# A nanobody against a putative Se/S carrier protein-like domain

An arginine, set in a loop between a proline and a glutamate, marks the binding site on this target, a putative Se/S carrier protein-like domain-containing protein from Alkaliphilus.

Target: MENSKIYVIVFDSTHSAIAAEKCLKDKKIPNEIIPTPREITASCGLSIRFNIDSLKIIKEALQNGNISINGIYELKKQGNEKLVDKLI

Starting nanobody: QVQLVESGGGLVQAGGSLKVSCAASGRTEGDDNDAWFRQAPGKEREFVSGIFYDGHTEYADSVKGRFTISRDNTKNTVSLQMDSLKPEDTAVYYCAAFISDDDGDDWFHDKMYWGQGTQVTVSS

Modelled complex:
Amino acid sequence: MENSKIYVIVFDSTHSAIAAEKCLKDKKIPNEIIPTPREITASCGLSIRFNIDSLKIIKEALQNGNISINGIYELKKQGNEKLVDKLI
Amino acid sequence: QVQLVESGGGLVQAGGSLKVSCAASGRTEGDDNDAWFRQAPGKEREFVSGIFYDGHTEYADSVKGRFTISRDNTKNTVSLQMDSLKPEDTAVYYCAAFISDDDGDDWFHDKMYWGQGTQVTVSS
């Protein structure tokens, strides 16, 4: 796969991460709990990987659920370089 | 394939202690992220504790100060020491592992594996 990318929701508390996972699963929005990428500084070791096509509905779901996040990040690997871009 | 097997569950009186352990089999890298979750009847699964690649630990507020997570990388085990147990701690306890590929550079191979669970019952 050329220009591999992943998209993750990062949290500042474990409670928020678990609440977000439940919220998205209840709405049948595909998501996967992963460890927070080492390149991202956050106080919570749990993050959620998701498909970028779902970004808009994820933002709406989290806002409606009053779920606090650190941010939403794009991570891509270009050769041996890891690039991190905060989208929100 | 990676398999996680919990052990050490059982029946214990309130105020007592119990240690649950999770043994990983298969190919496991060091510097893994490991966690314990639990699910009581009629409730949603909840996070209990985690120990991460850099050694830091996290605990749910409901167990902080009573539970201690530890990991032995030479035996590929993660354990949860549970002290001052309460009836509210009654649940099936699941271990989970977040297995990364070599050196952690390939985020696309990170996977979360779950054990079958071990029952912990705390009686009054």

Numbering runs sequentially along each chain, without an antibody scheme. All structures and effects here are computational predictions of the interface, not measurements. Each variant is compared with the parent sequence, the best design up to that point, and every change is in the binder.

1. Were the binder to carry Y53D, W107N and F108Q, how would it fare? Likely far worse. In the parent sequence, Y53 in CDR2 lies against target R38. In CDR3, W107 reaches target I6, E39, L75, K76 and K82, while F108 covers target S4, K5 and I6. With all three aromatics turned polar, no reliable binding mode emerges.

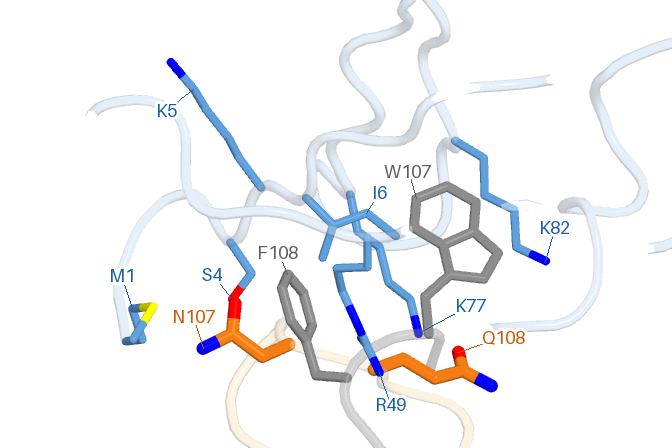
F108Q and W107N overlaid on the parent pose near target I6, R49 and K82, with old side chains gray, new ones orange and target residues blue. Each close-up shows one of several predicted models, with close polar atoms joined by dashes; the discussion ignores those that don't recur across predictions.

2. What does F98L do to the strength of the complex? Nothing notable, by prediction. The CDR3 phenylalanine touches target I34 and P35, and leucine keeps only P35. A smaller hydrophobic side chain apparently suffices, but the change is not kept.

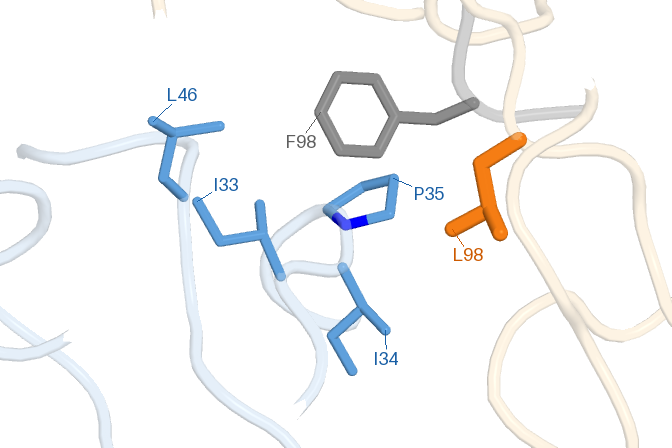
F98L beside target I33, I34 and P35.

3. With Y53D alone, would you expect a stronger or weaker binder? Much weaker, in the model, with no dependable pose. Aspartate might seem a natural partner for target R38, but arginine also offers a flat face and a long aliphatic stem. The tyrosine ring probably uses that surface in a way a short acid cannot.

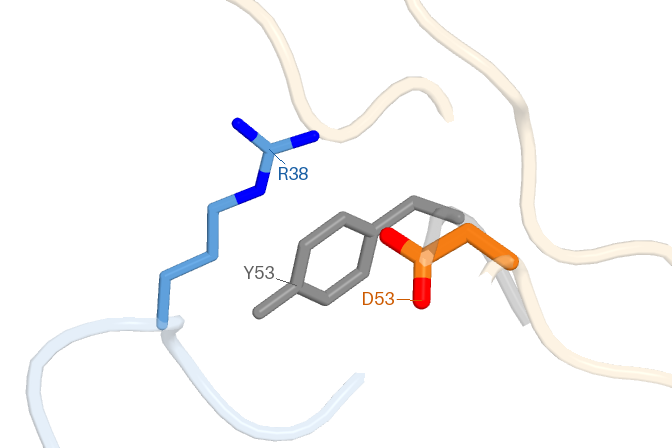
Y53D beside target R38.

4. Does F52E strengthen the binder's hold? No, predicted binding gets weaker, and the pose becomes uncertain. F52 in CDR2 rests on target G45 and L46, a nonpolar patch that likely offers little to repay burying a charge.

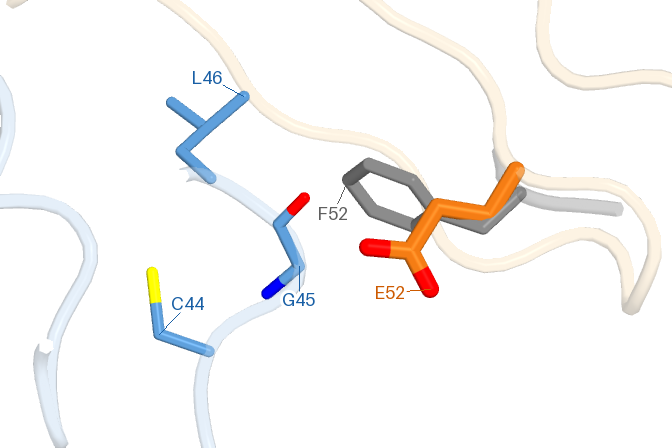
F52E near target C44, G45 and L46.

5. Do Y53G, E58D and W107P push affinity up or down? Far down, the prediction says, with no settled pose. The parent's E58, in CDR2, hydrogen-bonds to target T14 and the G45 backbone and touches target C44. Shortening it comes with the removal of two large rings, so the blame cannot be divided.

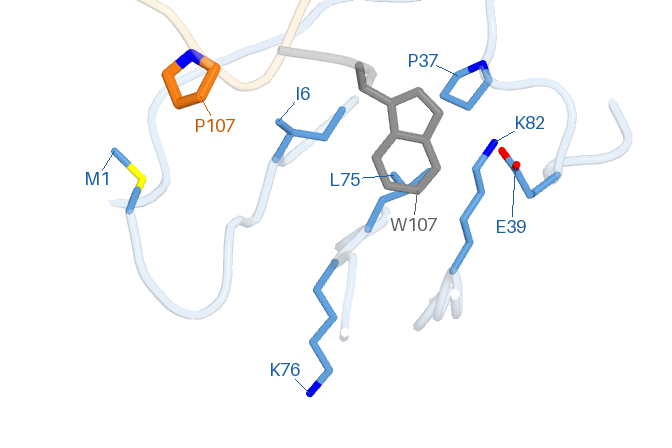
W107P overlaid on the parent pose near target I6, L75 and K82.

6. How would a binder carrying Y53K, E58D and G104S fare? Likely worse, and the model cannot place it reliably. Lysine puts a positive charge where tyrosine meets target R38, which may be unfavorable. The roles of the shorter acid and of G104, a CDR3 residue that only grazes target K82, remain unresolved.

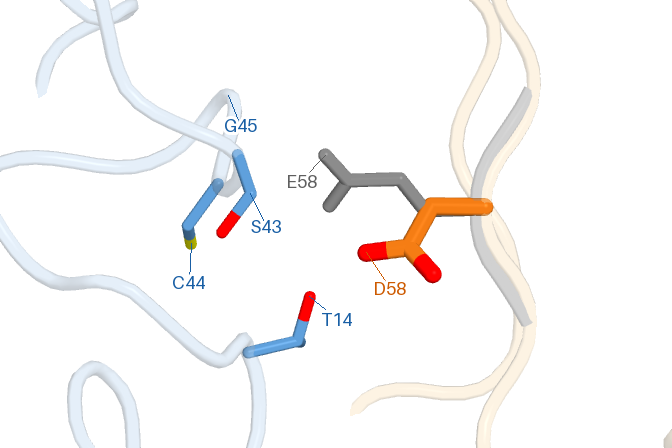
E58D overlaid on the parent pose near target T14, C44 and G45.

7. What do Y53N, F98T and D105E do to the complex? They are predicted to weaken it, leaving its arrangement unclear. Small polar groups replace the rings against target R38 and target I34 and P35, a plausible cause. D105 in CDR3 bonds to target K77 through the backbone, so its side chain may matter less.

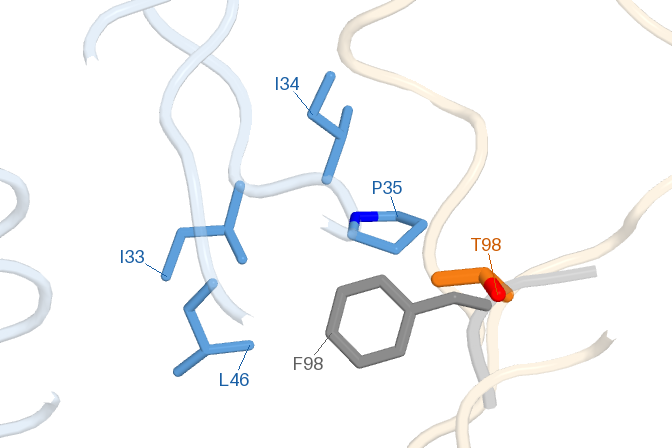
F98T overlaid on the parent pose near target I34 and P35.

8. Would F52S make a stronger or weaker binder? Weaker, by prediction, again without a trustworthy pose. Serine is uncharged, so charge alone is unlikely to explain the F52E result. Both variants remove the hydrophobic cover over target G45 and L46.

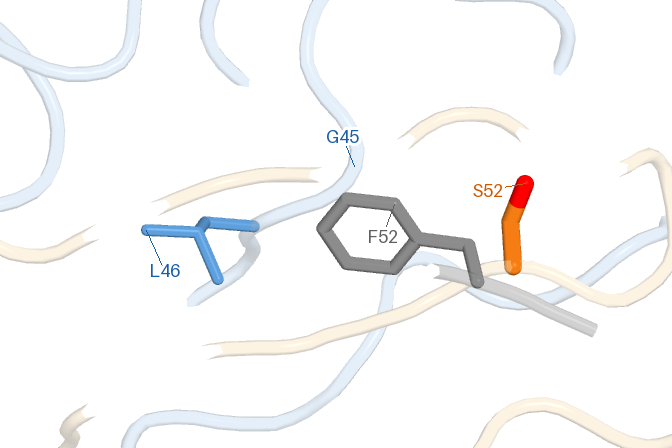
F52S beside target G45 and L46.

9. Does F108V tighten the hold on the target? No, predicted binding stays roughly where it was. Valine gives up target S4, K5 and I6 and touches target R49 instead, while binder D31 in CDR1 gains contact with target R38. The ring seems dispensable, though the parent sequence stays.

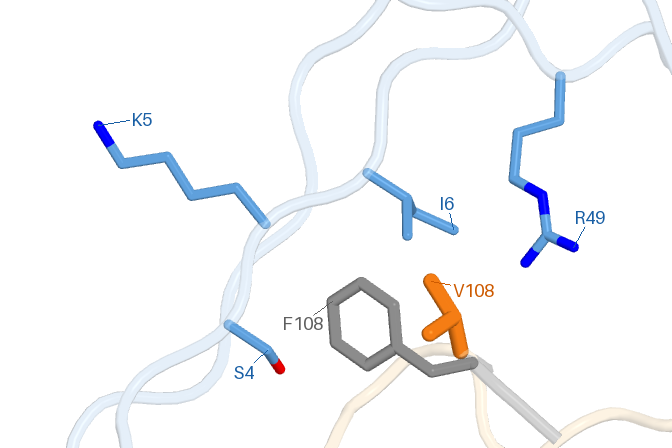
F108V among target S4, K5, I6 and R49.

10. Does E58D by itself move affinity up or down? Down, in the model, and the pose is no longer well defined. Aspartate keeps the charge but is one carbon shorter. In this parent sequence, it may struggle to reach target T14 and the G45 backbone together.

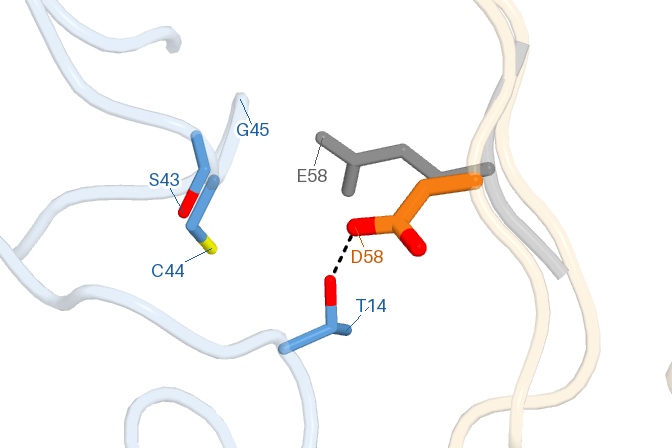
E58D near target T14, C44 and G45.

11. Were the binder to carry D106E, how would it compare? Likely on par. The CDR3 aspartate only brushes target K77, and the longer glutamate sits near the like charge of target E39. The extra reach finds no useful partner, and the change is dropped.

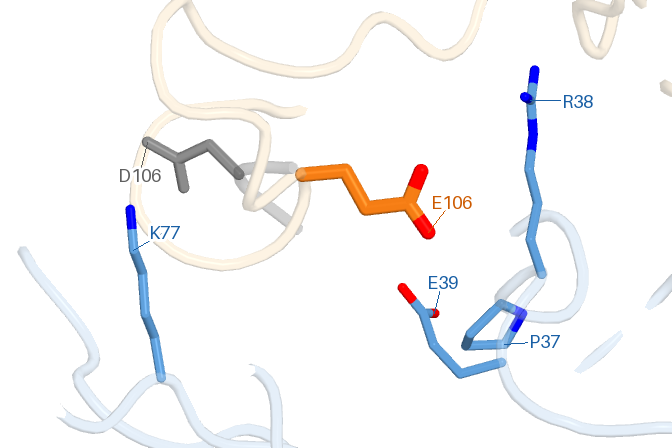
D106E near target R38, E39 and K77.

12. What do Y53Q, E58P and W107F do to binding? They weaken it in the prediction, and no clear pose remains. Glutamine lacks a ring for target R38, proline cannot offer glutamate's hydrogen bonds, and phenylalanine has less surface than tryptophan for target I6 and L75. Any of these could contribute.

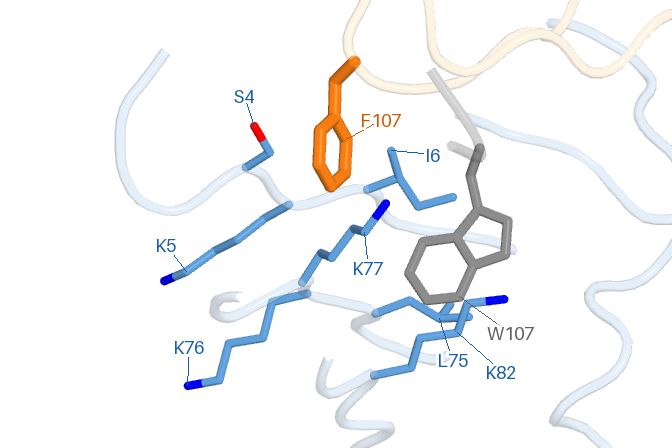
W107F overlaid on the parent pose near target I6, L75 and K82.

13. Would you call the D105G variant stronger or weaker? Neither, as its predicted binding is comparable. The backbone hydrogen bond to target K77 fades to a glancing touch, while binder D31 picks up target R38. The aspartate appears to add little, and the parent sequence is unchanged.

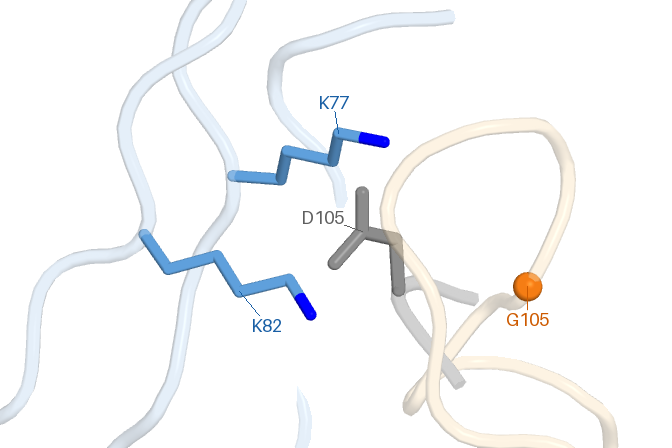
D105G near target K77 and K82.

14. Does D110V strengthen the binder's grip? Yes, predicted binding improves. The CDR3 aspartate hardly meets target R49, whereas valine nestles against target I34 and P35 and makes a backbone hydrogen bond to R49. Binder W107 also gains target P37. A nonpolar side chain probably suits this hydrophobic stretch better than a charge. This variant becomes the parent sequence.

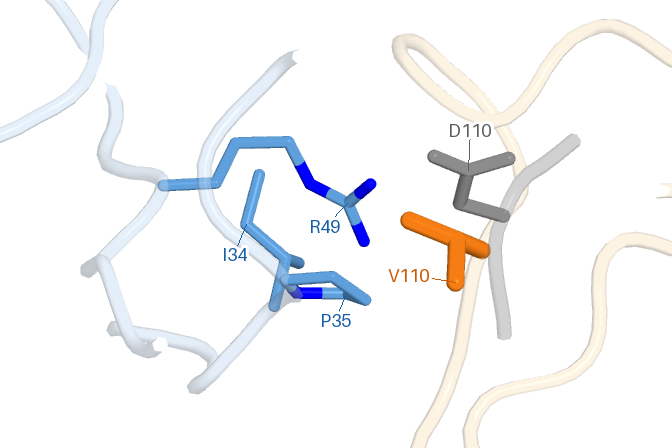
D110V beside target I34, P35 and R49.

15. Do Y53K, Y59M and F108D push affinity up or down? Sharply down, by prediction, with no credible pose. In the new parent sequence, F108 spans target N3 through I6 and K77, with a backbone bond to target R49. An acid there, or lysine beside target R38, could be costly. Y59 in CDR2 only skims target T14.

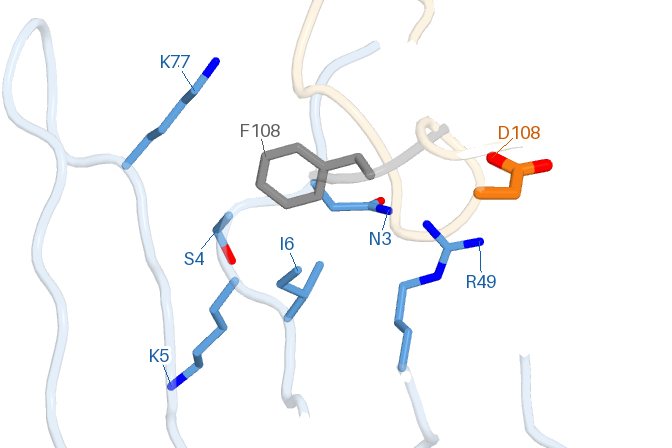
F108D overlaid on the parent pose near target S4, I6 and R49.

16. How would the binder fare with F52M, Y53F and F108Y? Likely far worse. The pose shifts: M52 keeps target G45 but loses L46, and Y108 moves to target L75, K76 and K82, although F53 still meets target R38. Binder F47, E58 and W107 lose target T14, C44 and I6, respectively. Even conservative changes can, in combination, unseat the interface.

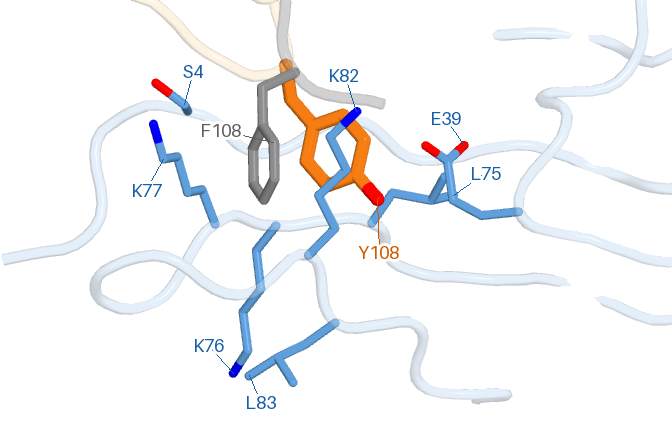
F108Y near target L75, K76 and K82, with the old binder overlaid on the new pose.

17. What do E58D, D102N and F108L do to the complex? They are predicted to strengthen it greatly, and all are kept. D58 retains the bond to the target's G45 backbone and trades C44 for T14. L108 keeps only target S4, and N102 in CDR3, like the aspartate before it, makes no steady contact. Elsewhere, binder F37 gains target I33, binder H56 bonds to the backbone of target S43, and binder D106 forms a salt bridge with target R38, while W107 stops lying against target E39. The gain may come from this wider adjustment, but no single change can take the credit. Since E58D alone hurts in the starting design, its effect may depend on context.

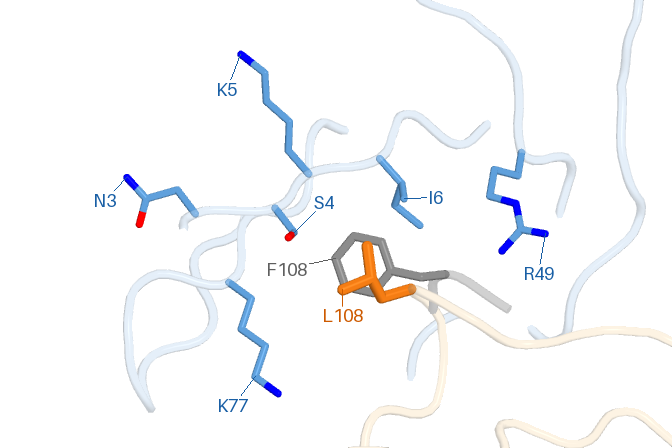
F108L near target S4, I6 and R49.

The best design overall carries E58D, D102N, F108L and D110V. It has a confidently modelled interface and is predicted to bind far better than the start.

Final nanobody: QVQLVESGGGLVQAGGSLKVSCAASGRTEGDDNDAWFRQAPGKEREFVSGIFYDGHTDYADSVKGRFTISRDNTKNTVSLQMDSLKPEDTAVYYCAAFISDNDGDDWLHVKMYWGQGTQVTVSS

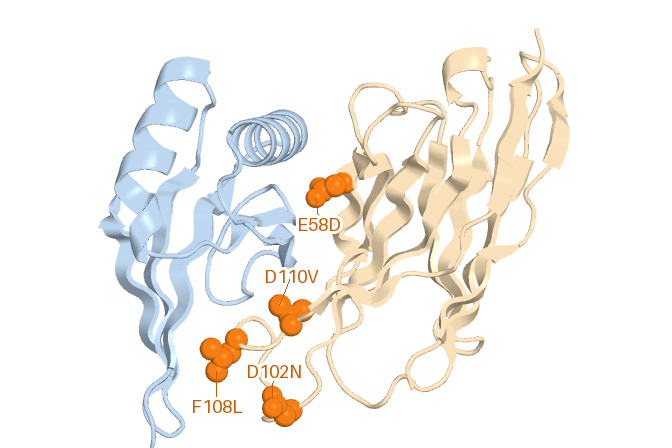
The final complex, with the target pale blue, the binder pale orange and the changed side chains as orange spheres.

What does this target want from a binder? The predictions favor hydrophobic cover for target I33, I34 and P35, with valine at binder position 110 and phenylalanine or leucine at 98. They favor F52 over target G45 and L46, alongside framework F47, which also reaches target T14 and I18. Target R38 is best served by the ring of Y53, with binder D31 and D106 adding salt bridges. W107 spreads widely across target I6, P37, L75, K76 and K82 and seems worth keeping, though it is never changed alone.

Position 58 suits an acid that bonds to the target's G45 backbone, with the better length apparently depending on the rest of the binder. Position 108 can take a smaller hydrophobic residue, and 105 tolerates glycine. The predictions argue against polar or charged replacements at 52, against giving up the ring at 53, and against an acid at 110.